Substitutions in a nanobody directed at Arabidopsis PMI1

The target was PLASTID MOVEMENT IMPAIRED 1 (PMI1) from Arabidopsis thaliana.

Target sequence: LVRIGMQKLSCLLSVEVVAAQNLPASMNGLRLGVCVRKKETKDGAVQTMPCRVSQGSADFEETLFIKCHVYYSPANGKGSPAKFEARPFLFYLFAVDAKELEFGRHVVDLSELIQESVEKMNYEGARVRQWDMNWGLSGKAKGGELALKLGFQI

Starting nanobody, numbered sequentially along the chain: EVQLVESGGGLVQPGGSLRLSCAASGFTFSSEYWIGWVRRAPGKGEELVARISGSGDSTSYANSVKGRFTISADISKNTAYLQMNSLRVEDTAVYYCARDTGYELDFDYWGQGTLVTVSS

All structures and changes in binding described here were computed from modelled interfaces, not measured.

The first variant combined Ser58→Tyr in CDR2 with Thr101→Ser, Gly102→Pro, Leu105→Tyr and Asp106→Ser in CDR3. On the target, Ser58 had grazed Val46, Phe65 and Ile66, the Gly102 backbone had hydrogen-bonded to Gln47, and Leu105 had rested against Gln47, Pro50 and Phe94; the other two had no lasting contact. The set was predicted to be helpful and became the current lead. Tyr58 lay against target Gly44, Val46 and Ile66, while Pro102 only brushed Gln47. Tyr105 kept the leucine's partners, reached target Val96 and Lys99, and hydrogen-bonded to the lysine. The larger aromatic side chains plausibly covered more surface, though no single substitution could be credited.

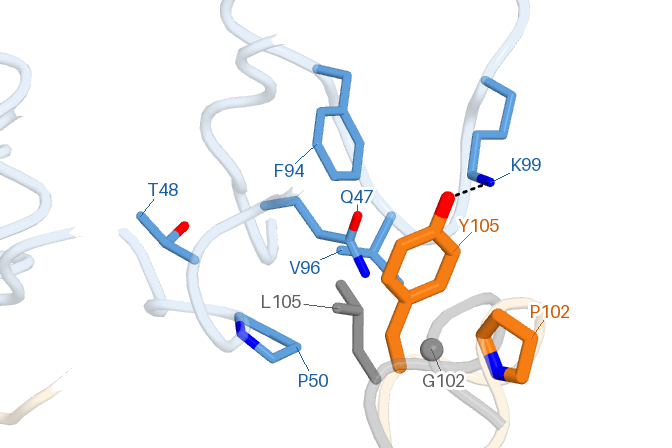
Leu105→Tyr and Gly102→Pro near target Gln47, Pro50, Phe94, Val96 and Lys99, with old side chains gray, new ones orange and target residues blue. Here and below, any dashes link polar atoms that lie close in one sampled model; the text goes by what most predictions agree on, which may be fewer bonds.

Arg51→Tyr, Asp57→Tyr and Tyr105→Glu came next. Arg51 had formed a salt bridge with target Glu62, bonded to the Gln47 backbone and leaned on Met49. Asp57 had paired its backbone with that of target Lys67, and Tyr105 had covered the patch around Phe94. The calculation strongly disfavored this variant, and the nanobody could not be placed reliably. Losing the salt bridge or bringing a carboxylate to a largely nonpolar patch could each have contributed.

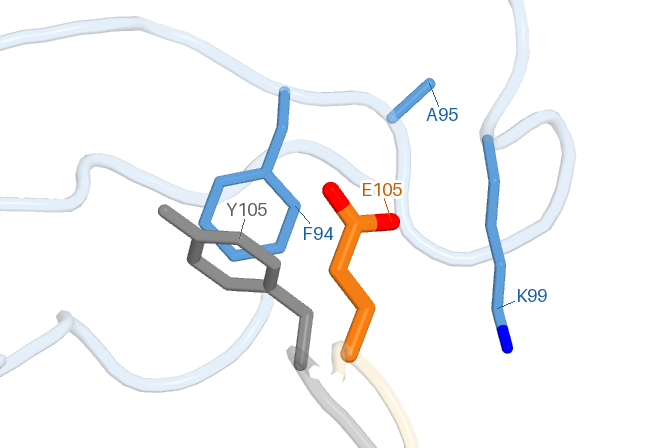
Tyr105→Glu near target Phe94, Ala95 and Lys99, with the earlier binder superimposed on the new pose.

Asp57→Ser alone changed the residue whose backbone bonded to target Lys67. It underperformed the current lead in silico. Serine preserved that bond, although binder Tyr105 lost its contact with target Gln47. The local contacts did not explain the result.

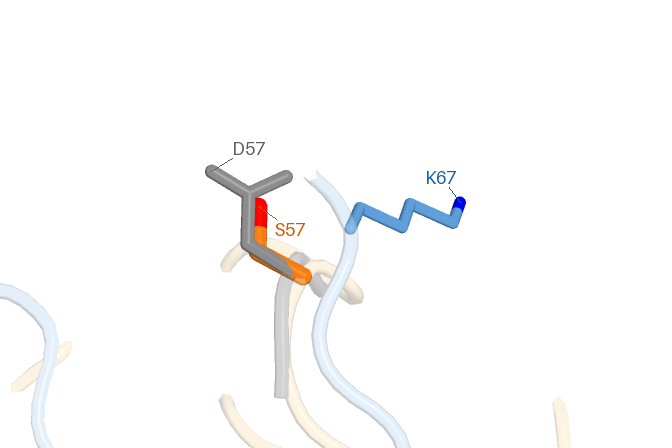
Asp57→Ser beside target Lys67.

Another variant joined Asp57→Glu, at the same backbone pairing, to Tyr103→Glu and Glu104→Leu, where neither original residue had a steady partner. It was predicted to be harmless but offered no gain and was not kept. Glu57 retained the backbone bond and formed a salt bridge with target Lys38, which binder Tyr58 also touched, while Glu103 skimmed target Lys99. Surface salt bridges often barely repay the cost of displacing water, which may have applied here.

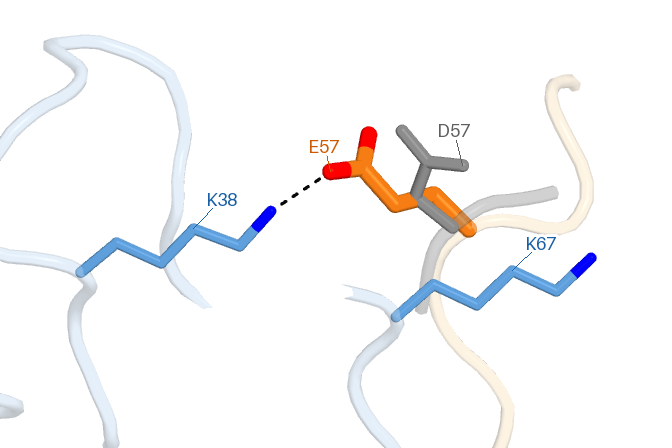
Asp57→Glu with target Lys38 and Lys67.

Tyr103→Glu and Glu104→Leu were then combined with Asp100→Glu. None of the replaced residues had consistently touched the target. This combination was predicted to be very harmful, and it yielded no dependable binding geometry. Because the shared pair had been tolerated alongside Glu57, suspicion fell on Glu100, perhaps through an effect on the shape of CDR3.

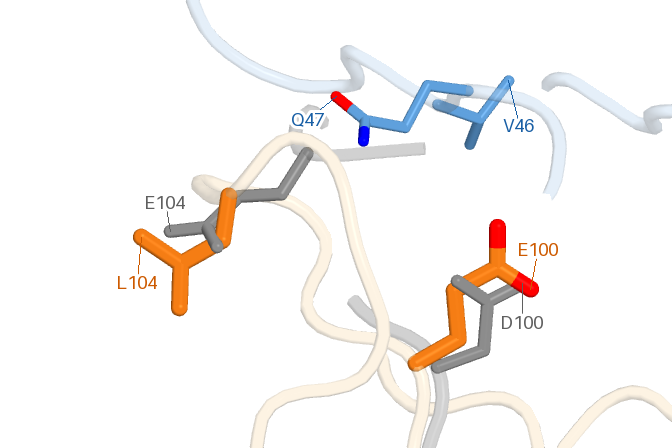
Asp100→Glu and Glu104→Leu near target Val46 and Gln47, with the earlier binder superimposed on the new pose.

Thr59→Ile altered a CDR2 residue joined backbone to backbone with target Phe65. It matched the current lead in silico and was set aside. The pairing survived, and new hydrogen bonds linked binder Tyr58 to the target's Asp43 backbone and binder Tyr105 to Gln47. Threonine and isoleucine are both β-branched and suit extended strands, which probably made them interchangeable.

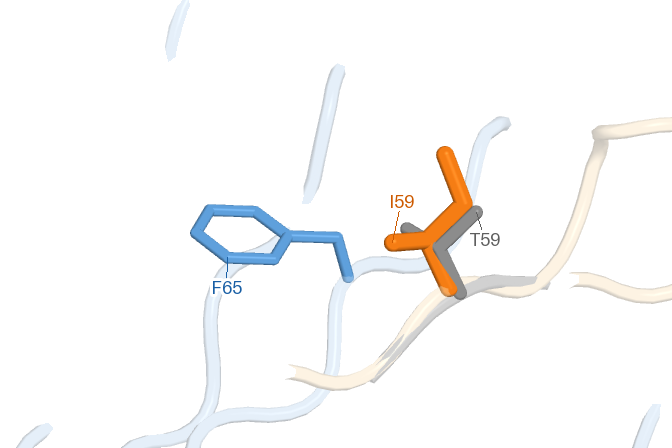
Thr59→Ile beside target Phe65.

The next variant carried Glu32→Arg, Lys66→Ala and Tyr103→Ser. Only framework Lys66 had engaged the target, through a salt bridge to Glu16, a hydrogen bond to Thr63 and packing against Thr63 and Phe65. The calculation slightly favored the variant, which became the current lead. Ala66 kept only a faint touch on Thr63, and Arg32 and Ser103 found no stable partners. The lysine's interactions thus seemed dispensable, but the contacts did not account for the small gain.

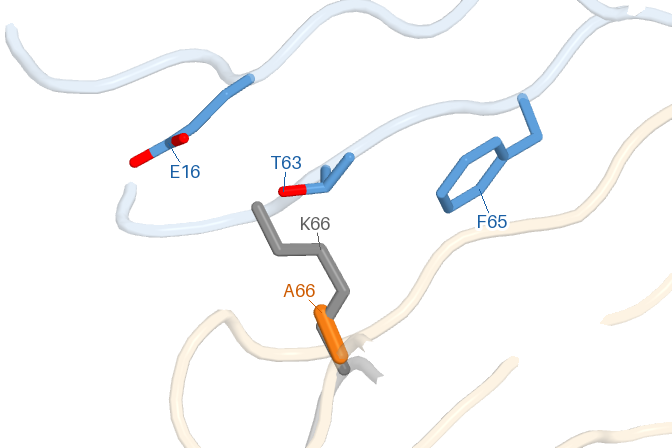
Lys66→Ala with target Glu16, Thr63 and Phe65.

Ser103→Glu, Glu104→Leu and Ser106→Asp replaced CDR3 residues that had no persistent hold on the target. The variant underperformed in silico and was dropped. The new residues made no steady contact either, and binder Asp57 lost packing against target Lys67. Extra negative charge may have disturbed the loop, though no direct contact showed this.

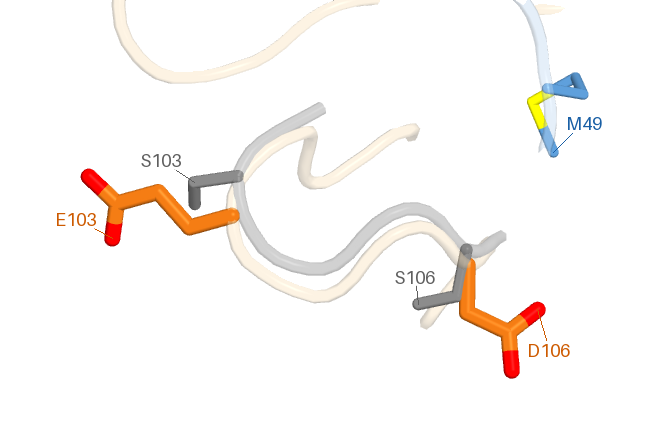
Ser106→Asp and Ser103→Glu with target Met49.

Ser103→Glu and Glu104→Leu were also tried with Ser31→Lys, at a CDR1 position likewise lacking a regular partner. The calculation had no preference, so the current lead stood. Lys31 formed a salt bridge with target Asp43 and binder Tyr58 hydrogen-bonded to Lys38, while binder Tyr105 lost packing against Lys99. The comparison suggested that Asp106 had burdened the preceding variant, although Lys31 might instead have offset a cost of the shared pair.

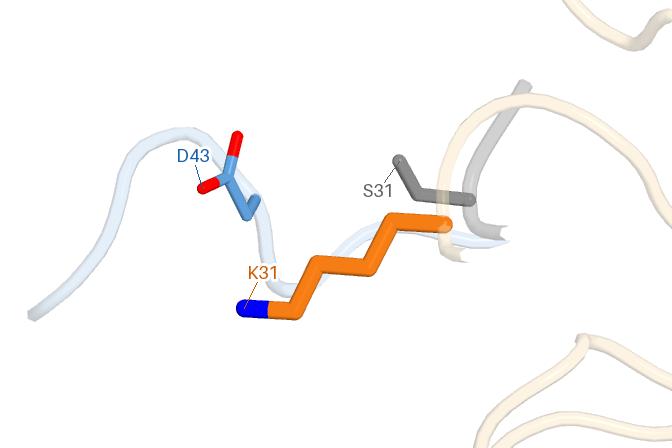
Ser31→Lys beside target Asp43.

Phe29→Ile, Asp100→Tyr and Pro102→Gln followed. In the current lead, the Pro102 backbone hydrogen-bonded to target Gln47, whereas Phe29 and Asp100 made no sustained contact. This variant outperformed the current lead in silico and replaced it. Tyr100 settled against target Met49, Gln102 hydrogen-bonded to Gln47, and Ile29 remained unengaged. Aromatic rings pack well against methionine's polarizable sulfur, making Tyr100 a plausible contributor, but it was never tested alone.

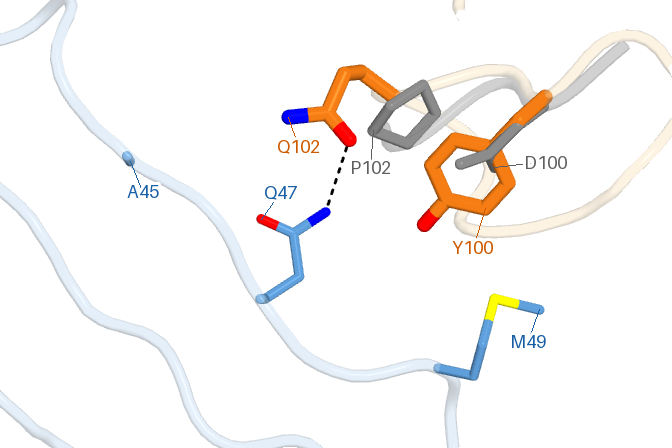
Pro102→Gln and Asp100→Tyr with target Ala45, Gln47 and Met49.

Arg32→Asn, Ala66→Ser and Gln102→Pro were made together. Arg32 had lacked a steady partner, Ala66 had brushed target Thr63, and Gln102 had bonded to Gln47. Predicted to be harmless but no better, the set was not adopted. Ser66 grazed target Thr63 and Phe65, and Pro102 bonded to Gln47 through its backbone, suggesting that the binder's glutamine side chain was not essential.

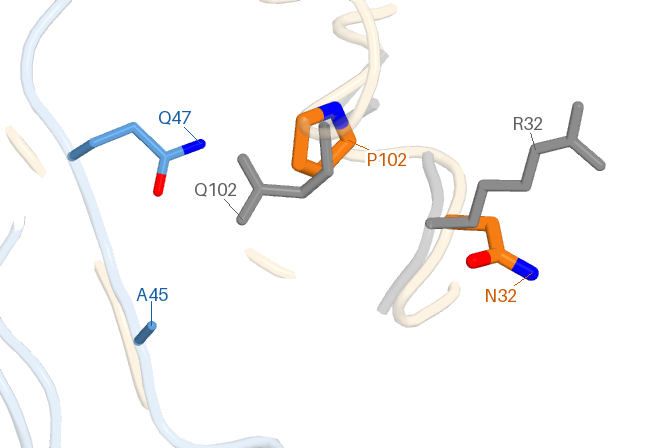
Gln102→Pro and Arg32→Asn with target Ala45 and Gln47.

Asp57→Glu and Tyr58→Gln changed neighbors in CDR2. The aspartate had bonded to and lain against target Lys67, and the tyrosine had covered Gly44, Val46 and Ile66. The variant performed on a par with the current lead in silico and was not retained. Glu57 preserved the aspartate's contacts. Gln58 lost Ile66 but stayed against Gly44 and Val46 and hydrogen-bonded to the Gly44 backbone, possibly trading packing for a polar interaction.

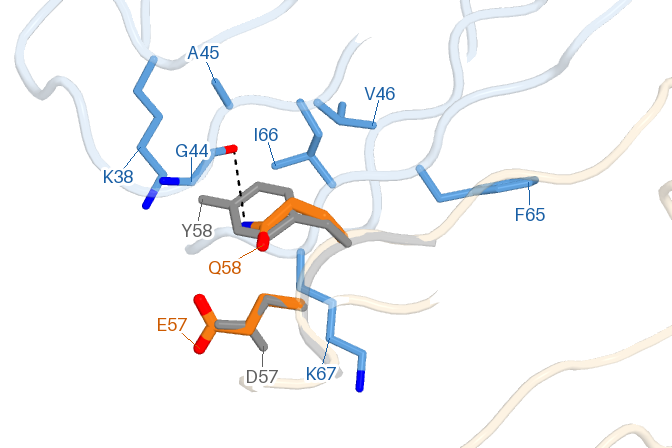
Tyr58→Gln and Asp57→Glu with target Gly44, Val46, Ile66 and Lys67.

Asp57→Val removed the charge from the residue lying alongside target Lys67. The calculation neither favored nor disfavored it, and aspartate stayed. Valine kept the backbone bond and packing. Elsewhere, binder Tyr58 gained a bond to the target's Gly44 backbone, and binder Tyr105 let go of Lys99. A negative charge at position 57 therefore appeared unnecessary, making charge loss a poor explanation for the earlier serine result.

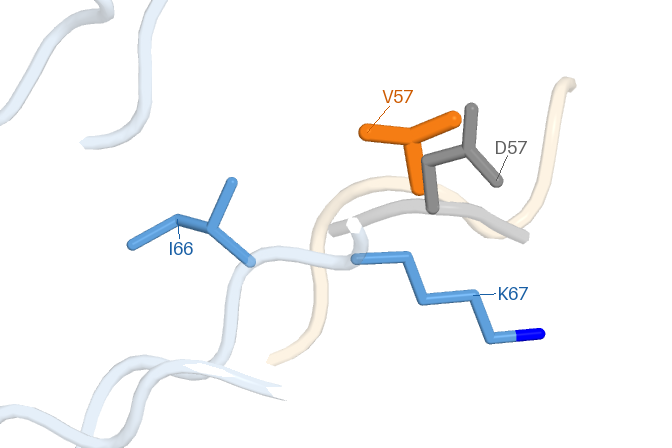
Asp57→Val beside target Ile66 and Lys67.

Ser31→Arg and Arg32→Asn, at positions without stable contacts, were combined with Gln102→Pro, which replaced a hydrogen-bonding partner of target Gln47. The substitutions were predicted to be harmless, without improving on the current lead. Neither CDR1 residue engaged the target, and Pro102 met Gln47 only lightly, again suggesting latitude at this position.

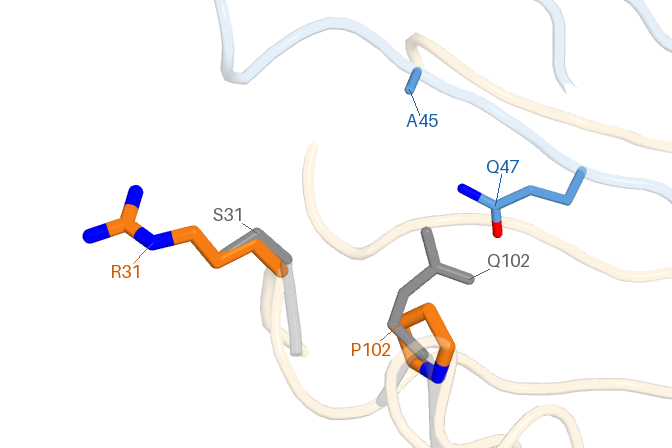
Gln102→Pro and Ser31→Arg with target Ala45 and Gln47.

The best design overall carried Phe29→Ile, Glu32→Arg, Ser58→Tyr, Lys66→Ala, Asp100→Tyr, Thr101→Ser, Gly102→Gln, Tyr103→Ser, Leu105→Tyr and Asp106→Ser. It far outperformed the starting nanobody in silico, and its interface was predicted with confidence.

Its sequence was: EVQLVESGGGLVQPGGSLRLSCAASGFTISSRYWIGWVRRAPGKGEELVARISGSGDYTSYANSVAGRFTISADISKNTAYLQMNSLRVEDTAVYYCARYSQSEYSFDYWGQGTLVTVSS

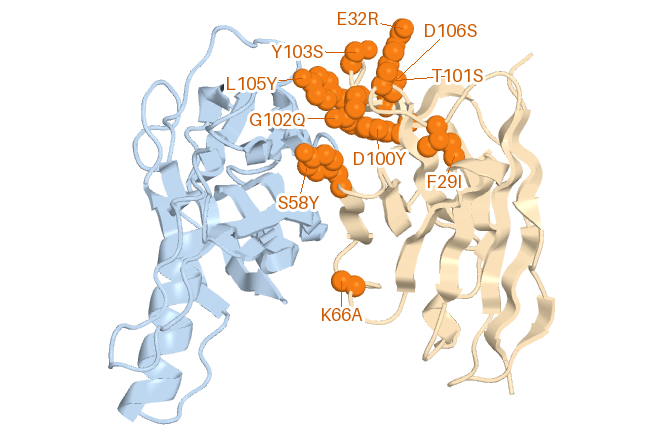
The whole final complex, with the target pale blue, the binder pale orange and side chains that differ from the start as orange spheres.

Taken together, the predictions favored a binder that paired the backbones of residues 57, 59, 61 and 63 with the target strand running from Glu61 to Lys67. Side chains there had some freedom: position 57 accepted aspartate, glutamate or valine, and 59 accepted threonine or isoleucine. The favored designs also kept Arg51 opposite target Glu62, polar Ser60 and Asn63 along the strand, and packing from Trp34, Leu48, Tyr61 and Phe107, although none of these was probed alone.

Around that core, the calculations favored designs with Tyr105 across the target's Pro50, Phe94 and Val96 patch, Tyr100 against Met49, and tyrosine or glutamine at 58 reaching Gly44 and Val46. Either glutamine or proline served at 102, beside target Gln47. Variants with extra peripheral salt bridges brought no predicted gain. The predictions argued against serine at 57 and, less certainly because other substitutions came with them, against replacing Arg51 or placing glutamate at 100 or 105 or aspartate at 106.